User: The target is a Staphylococcaceae acylphosphatase, and the site combines helices, a strand and a loop of mostly small residues. How does a nanobody grip a surface that mixes greasy side chains with polar groups that water already satisfies?

The target sequence is MNGKHIKVFGRVQGVGFRFFTTQLAKKHKIVGTVENVRDYVEIYASGEEKQLSQFVNGVIQGVAPASVVENYTIEDTTLDEKTKHFKTL

The starting nanobody is QVQLVESGGALVQPGGSLRLSCAASGFTVSSYNMRWYRQAPGKEREWVAGITGEGGFISYEDSVKGRFTISRDDARNTVYLQMNSLKPEDTAVYYCAKPNVGPGGKPSLYWGQGTQVTVSS

Predicted structure:
């Protein structure tokens, strides 16, 4: 499956970022994962093109209302075709 | 050009209510995360409340939960902060803010001019 590999940096941990990412993923029918890694949040995401674009936009703007995204990276990637859910790790 | 104009700040007694408005131009408020911050004299600016563009998620700083309500009116392109049960500790200049997110970009918040709220008996 075509997808996005996203890293977000800034005030992104301890502010509910993973929780709100999961909620946004449900809204846009996105499959993948979100995980706190060191000082950033790492997301793998796949879904229908328009829905995926809206999901990515919400994440990089700061999906958690208390968060401040200071930097991010987005790369194209491939997710396992067996990925059926969006999982908080 | 992005503009944020806060209004509605006033002098009120403890226990009173105010509604702050943030009139936005140059962008659509429902497409972006909108936030209220406040800065009390001699203190750093602190986050108070936020409403996200995607998802419409809302959160509050702990000290204002149950007393303050953030909302937006898409037709008027305006964000509100309804403040109830005001306390002297709520005295501050209140700012509306819009995130400006980009790879390796400038500081992530664009600010309005602020509106003064004073809670005093």
């Amino acid at each position: 499956m075509n997808g996005k590999h996203i890293k977000v940096f800034g005030r992104v941990q301890g502010v509910g970022f993973r929780f709100f990412t999961t909620q946004l993923a449900k809204k846009h029918k996105i499959v993948g994962t979100v995980e706190n890694v060191r000082d950033y949040v790492e997301i793998y995401a796949s879904g229908e093109e328009k829905q995926l674009s809206q999901f990515v936009n919400g994440v990089i703007q700061g999906v958690a209302p208390a968060s401040v995204v200071e930097n991010y990276t987005i790369e194209d990637t491939t997710l396992d075709e067996k990925t059926k859910h969006f999982k908080t790790l | 050009q992005v503009q944020l104009v806060e209004s509605g700040g006033a002098l009120v007694q403890p226990g009173g209510s105010l509604r702050l408005s943030c009139a936005a131009s140059g962008f659509t408020v429902s497409s972006y995360n909108m936030r209220w911050y406040r800065q009390a004299p001699g203190k750093e600016r602190e986050w108070v409340a936020g409403i996200t563009g995607e998802g419409g998620f809302i959160s509050y700083e702990d000290s204002v939960k149950g007393r303050f309500t953030i909302s937006r009116d898409d037709a008027r392109n305006t964000v509100y902060l309804q403040m109830n049960s005001l306390k002297p500790e709520d005295t501050a200049v209140y700012y509306c803010a819009k995130p400006n997110v980009g790879p390796g970009g400038k500081p992530s918040l664009y600010w309005g001019q602020g509106t003064q709220v004073t809670v005093s008996s």

Reply: In general, it has to cover nonpolar surface snugly and replace the hydrogen bonds that buried polar groups lose. All structures and binding outcomes here are computed, not measured. Each trial changes the working design, meaning the best so far, and numbering runs sequentially along each chain, without an antibody scheme.

User: Does a variant with I58Y and P107M bind more tightly than the starting nanobody?

Reply: Yes, it is predicted to, and it becomes the working design. In CDR3, Pro107 has no steady target contact, whereas Met107 lies against the target's Val69, Glu70 and Tyr72 and forms a main-chain hydrogen bond with Glu70. Methionine offers a flexible nonpolar side chain and the backbone NH that proline lacks. The binder's Ser31, Asn33 and Arg35 also gain hydrogen bonds to target Gln61. In CDR2, residue 58 only grazes target Pro65 either way, so P107M looks the likelier contributor, although neither change is tested alone.

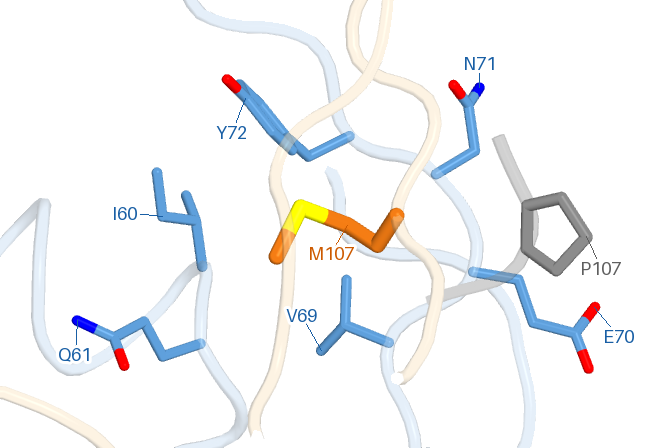
P107M near target Ile60, Gln61 and Val69 to Tyr72, with the old binder overlaid on the new pose, the old side chain gray, the new orange and target residues blue. Dashes in these pictures mark polar contacts in a single prediction; the text follows the consensus of the predictions, so the two can differ.

User: Would Y32W leave the nanobody binding any differently?

Reply: Yes, more strongly in the prediction, so Trp32 is kept. Both tyrosine and tryptophan at this CDR1 position rest against target Gln61. The partner is unchanged, but the larger ring may cover it more fully.

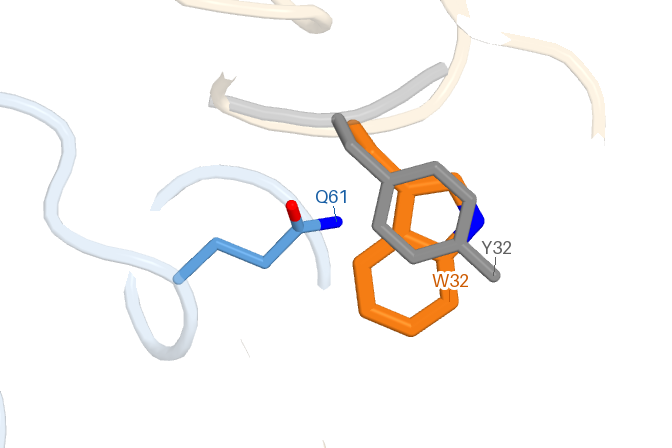
Y32W beside target Gln61.

User: I'm thinking about F57V with S59D. Worth it?

Reply: Probably not; binding is predicted to fall sharply. In CDR2, Phe57 spans the target's helical Phe20, Gln23 and Leu24 and its loop residues Val63 and Pro65. Valine reaches only Phe20. Asp59 still meets Pro65 as serine does, but puts a charge beside a nonpolar ring. The binder's Asn33 and Glu54 lose contacts too, and either change could be responsible.

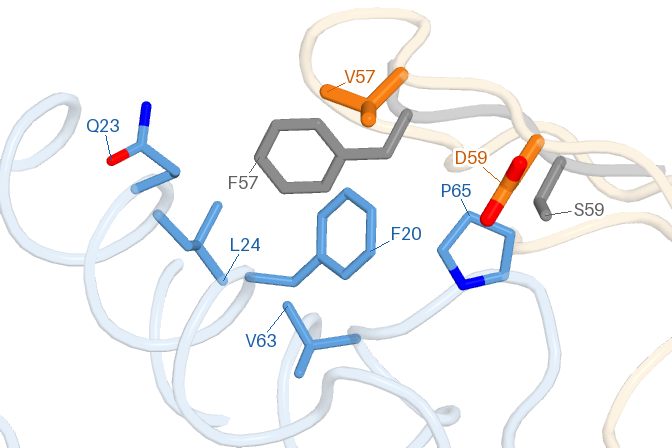
F57V and S59D with target Phe20, Gln23, Leu24, Val63 and Pro65.

User: How does G50A fare against the working design?

Reply: It fares better in the prediction and is carried forward. Gly50 in CDR2 hardly reaches target Pro65, while alanine settles against it, although the binder's Trp47 loses its own contact with that ring. The added methyl plausibly fills a small nonpolar gap.

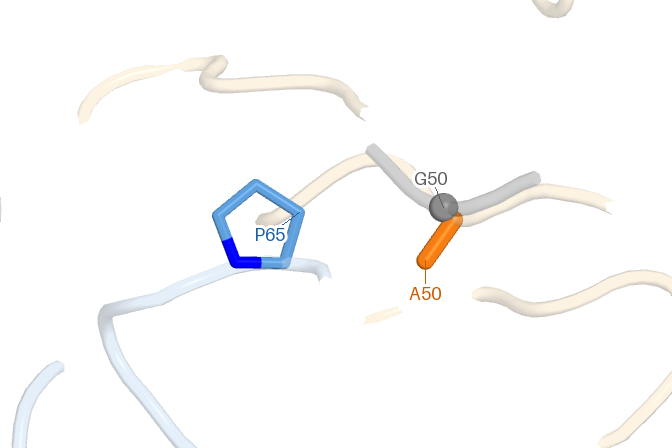
G50A beside target Pro65.

User: Any binding penalty from E54A?

Reply: Yes, a predicted penalty, so Glu54 stays. This CDR2 glutamate lies along the target's Leu24, Gln54 and Gly58 and hydrogen-bonds to its His28. Alanine retains only Leu24, suggesting that the length, the polar tip or both are useful against these helices.

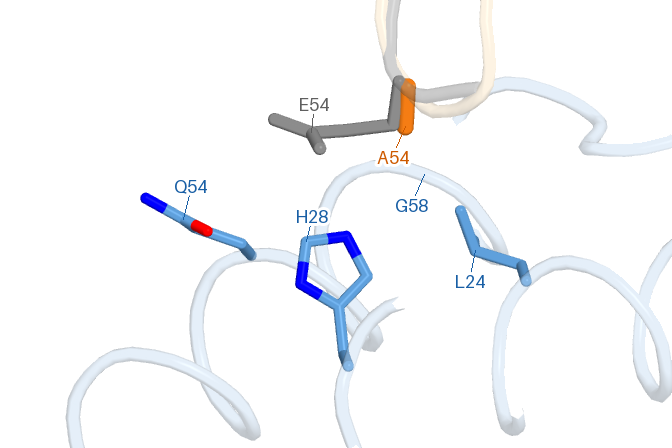
E54A with target Leu24, His28, Gln54 and Gly58.

User: What's your verdict on P99A: a help, a hindrance or neither?

Reply: A predicted help, and Ala99 joins the working design. Either residue at this CDR3 position only brushes target Gln61, so direct contact doesn't explain the gain. The binder's Met107 now reaches Gln61, perhaps because removing a rigid proline lets the loop settle differently.

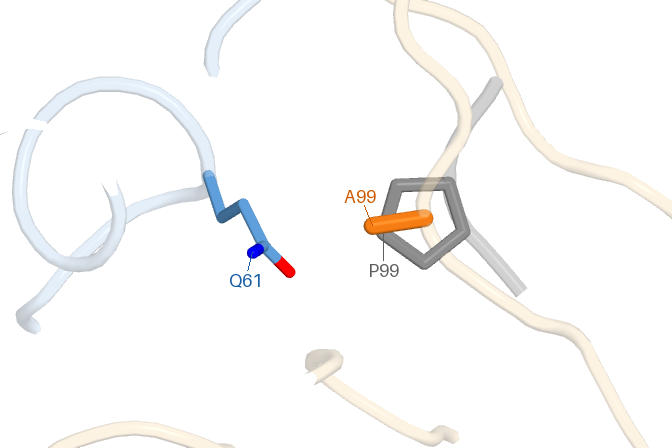
P99A near target Gln61.

User: Does the S59I variant bind more tightly than the working design?

Reply: No, it is predicted to bind far less tightly. Serine and isoleucine both touch target Pro65, but the main-chain hydrogen bond that the working design has between its Gly105 and target Tyr72 disappears. A bulky, branched residue in CDR2 may nudge the binder enough to disturb CDR3. Ser59 stays.

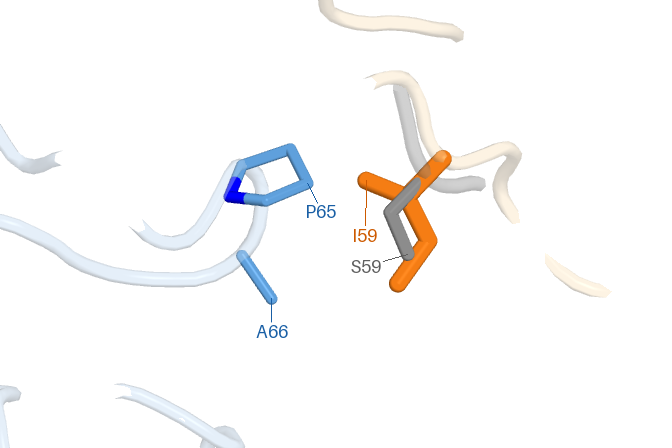
S59I with target Pro65 and Ala66.

User: Would F57L make any difference to binding?

Reply: Yes, the modelled binding is weaker. Leucine keeps target Phe20 and Gln23 and adds Leu24 and Lys27, but lets go of Val63 and Pro65. The pose shifts: the binder's Arg35 switches backbone partners, and its Trp47 and Ala50 lose their hold on the target loop. Leucine is nonpolar, yet seems unable to bridge helix and loop as the flat phenyl ring does.

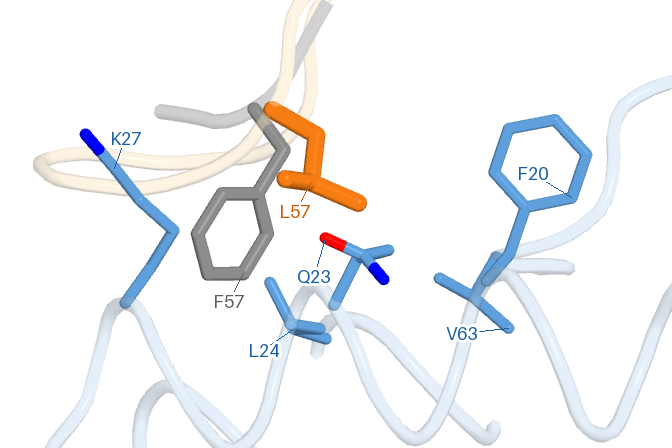
F57L with target Phe20, Gln23, Leu24, Lys27 and Val63, the old binder overlaid on the new pose.

User: How about R35L? Is it worth making?

Reply: Probably not; a large drop in binding is predicted. Arg35 in CDR1 hydrogen-bonds to the backbone of target Ser67, which leucine's side chain cannot do. The binder adopts a different pose, with Leu35 against target Phe19 and Phe20. That suggests arginine helps set the orientation of the whole nanobody.

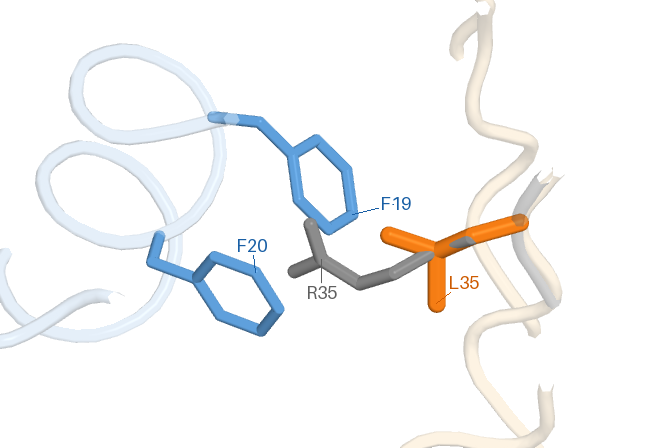
R35L with target Phe19 and Phe20, the old binder overlaid on the new pose.

User: Briefly, how does G105P compare with the working design?

Reply: It is predicted to fare worse. This CDR3 position keeps its main-chain hydrogen bond with target Tyr72, so the contacts don't account for the loss. Proline may restrict a backbone shape that glycine adopts easily.

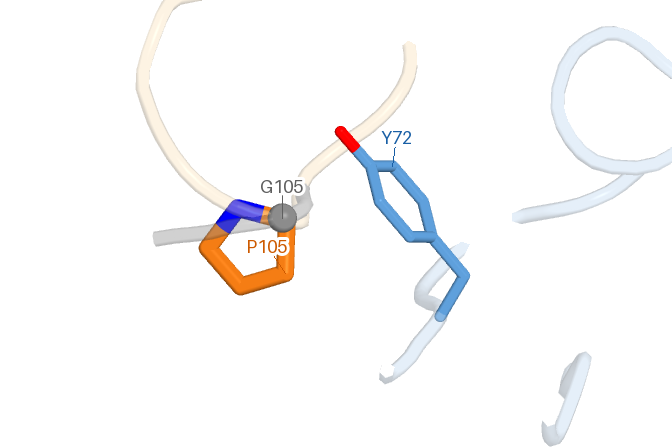
G105P beside target Tyr72.

User: Does F57H carry any binding penalty?

Reply: Yes, a large one in the prediction. Histidine keeps target Phe20 and Pro65 but loses Gln23 and Val63. The binder's Trp47 and Ala50 also lose loop contacts, and gains elsewhere, including a salt bridge from its Glu54 to target Lys27, don't compensate. A smaller, more polar ring probably suits this greasy patch poorly.

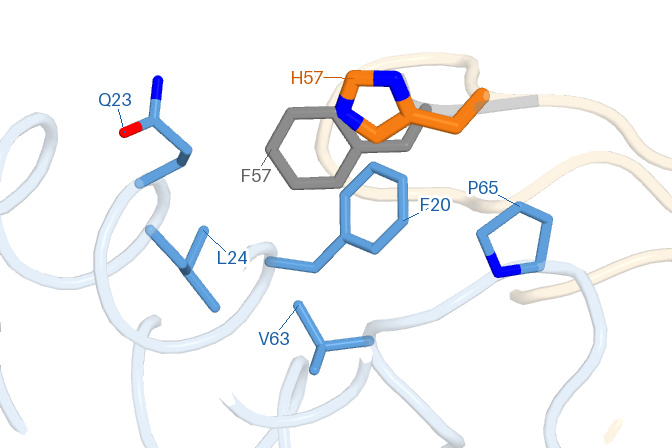
F57H with target Phe20, Gln23, Leu24, Val63 and Pro65.

User: Is M107W a help, a hindrance or neither?

Reply: A major hindrance to predicted binding. Trp107 touches target Gln61, Val68, Val69 and Glu70 and hydrogen-bonds to the Gln61 backbone. However, it gives up methionine's contact with target Tyr72 and the main-chain bond to Glu70. The rigid ring may be too bulky to let CDR3 lie along the strand.

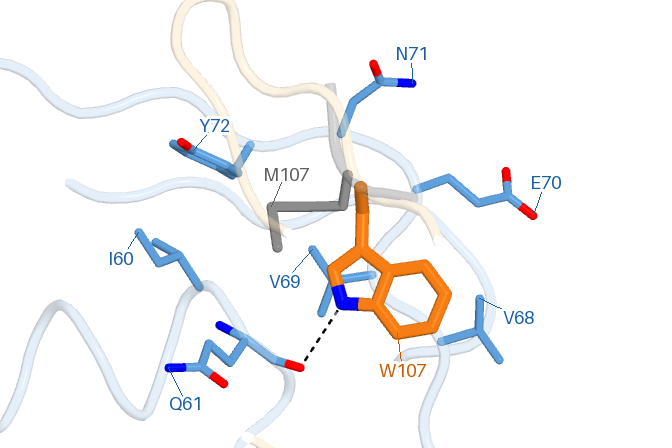
M107W with target Ile60, Gln61 and Val68 to Tyr72.

User: With F57V and Y58R together, is binding tighter than in the working design?

Reply: No, it is computed to be far weaker. In a shifted pose, Val57 meets target Gln23 and Leu24 but loses Phe20, Val63 and Pro65. Arg58 skims target Phe20, where tyrosine skims Pro65, and the binder's Arg35 trades target Ser67 for other backbone partners. This fits the other losses on replacing Phe57, though Y58R may share the blame.

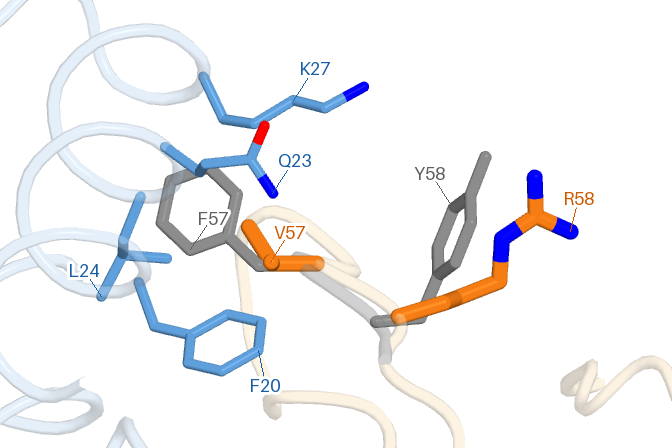
F57V and Y58R with target Phe20, Gln23, Leu24 and Lys27, the old binder overlaid on the new pose.

User: Would V101Y plus M107Y leave it binding any differently?

Reply: Yes, much more weakly, by prediction. Val101 in CDR3 leans on target Tyr72, whereas Tyr101 makes only glancing contact with Ile60, Gln61 and Val69. Tyr107 exchanges all of methionine's partners for target Val68, and the main-chain bonds to target Glu70 and Tyr72 vanish. The added rings may crowd CDR3 off the strand, but their effects can't be separated.

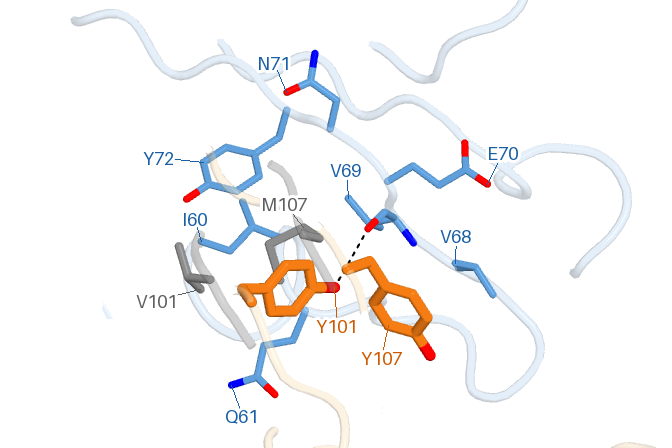
V101Y and M107Y with target Ile60, Gln61 and Val68 to Tyr72.

User: I'm considering T52V. Worth it?

Reply: Probably not; binding is expected to fall. Threonine and valine are similar in shape, and both sit against target Pro65 from CDR2, so the contacts leave this unexplained. Threonine's hydroxyl might support the binder's own loop or interact with water.

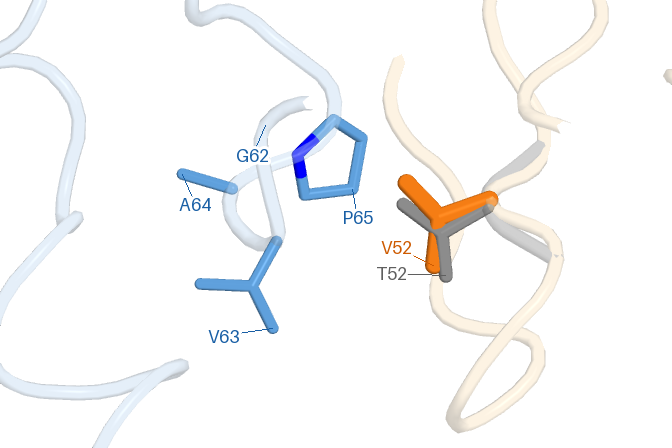
T52V with target Gly62, Val63, Ala64 and Pro65.

User: How does a variant with T52W and G105D fare?

Reply: Far worse in the prediction. The working design has Thr52 against target Pro65 and Gly105 bonded to target Tyr72, but this variant can't be placed reliably, so its contacts are unknown. Tryptophan's bulk, aspartate's charge or the loss of glycine's flexibility could each contribute.

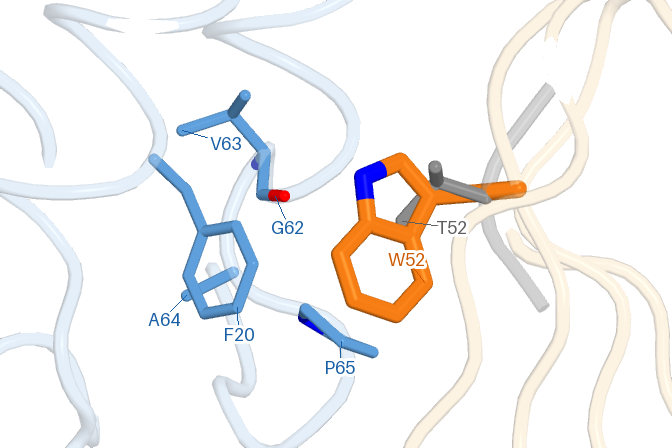
T52W with target Phe20 and Gly62 to Pro65, the variant overlaid on the earlier design's pose.

User: Any cost to binding from S31N?

Reply: Essentially none is predicted, and no bonus either, so Ser31 stays. This CDR1 residue hydrogen-bonds to target Gln61 through its own backbone, as does asparagine, which probably explains why the swap matters little.

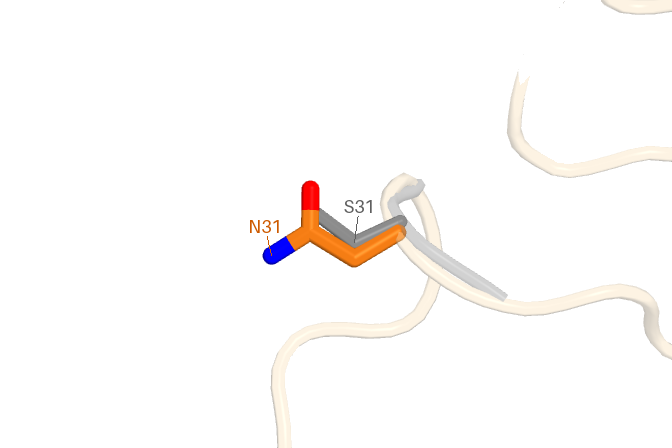
S31N, with no target residue close enough to be drawn.

User: And your verdict on R35M: help, hindrance or neither?

Reply: A large predicted hindrance. Met35 touches target Phe20, and arginine's bond to the target Ser67 backbone is gone. Methionine is long and flexible but, like leucine, has no side-chain hydrogen-bond donor, pointing to arginine's charged tip as the important feature.

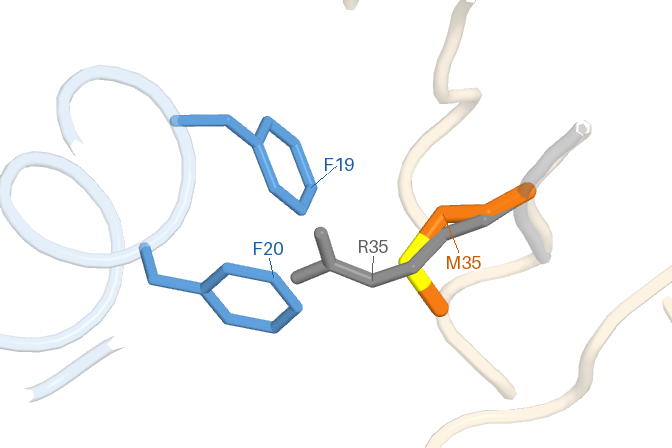
R35M with target Phe19 and Phe20, the old binder overlaid on the new pose.

User: Which design comes out best overall?

Reply: The one carrying Y32W, G50A, I58Y, P99A and P107M. It is predicted to bind far better than the start, and its interface is modelled with confidence.

Its sequence is QVQLVESGGALVQPGGSLRLSCAASGFTVSSWNMRWYRQAPGKEREWVAAITGEGGFYSYEDSVKGRFTISRDDARNTVYLQMNSLKPEDTAVYYCAKANVGPGGKMSLYWGQGTQVTVSS

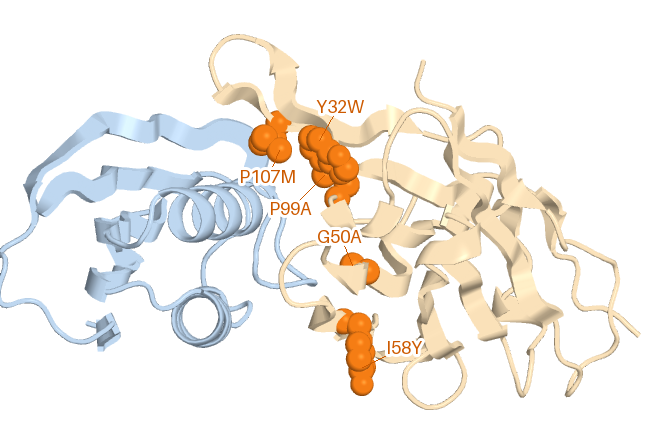
The whole final complex, with the target pale blue, the binder pale orange and side chains that differ from the start as orange spheres.

User: So what does this target want from a binder?

Reply: The predictions favor a nonpolar aromatic ring, Phe57, bridging target Phe20 and Gln23 to Val63 and Pro65, with the binder's long, polar Glu54 reaching target His28. Around target Pro65 they favor small side chains: Ala50, Thr52 and Ser59, with framework Trp47 against neighboring target Ala66.

The target's backbone matters too. The binder's Asn33 and Arg35 supply hydrogen-bond donors to it, while Trp32 covers target Gln61. Along the strand, the favored CDR3 has a flexible Met107 and a Gly105 that bond main chain to main chain, a compact Val101 against target Tyr72, and alanine rather than proline at 99.

The predictions argue against smaller or more polar replacements for Phe57, nonpolar ones for Arg35, trimming Glu54 to alanine, valine at 52, isoleucine at 59, proline at 105 and large rings at 107. Extra nonpolar bulk appears to help only where it fits without disturbing the backbone hydrogen bonds.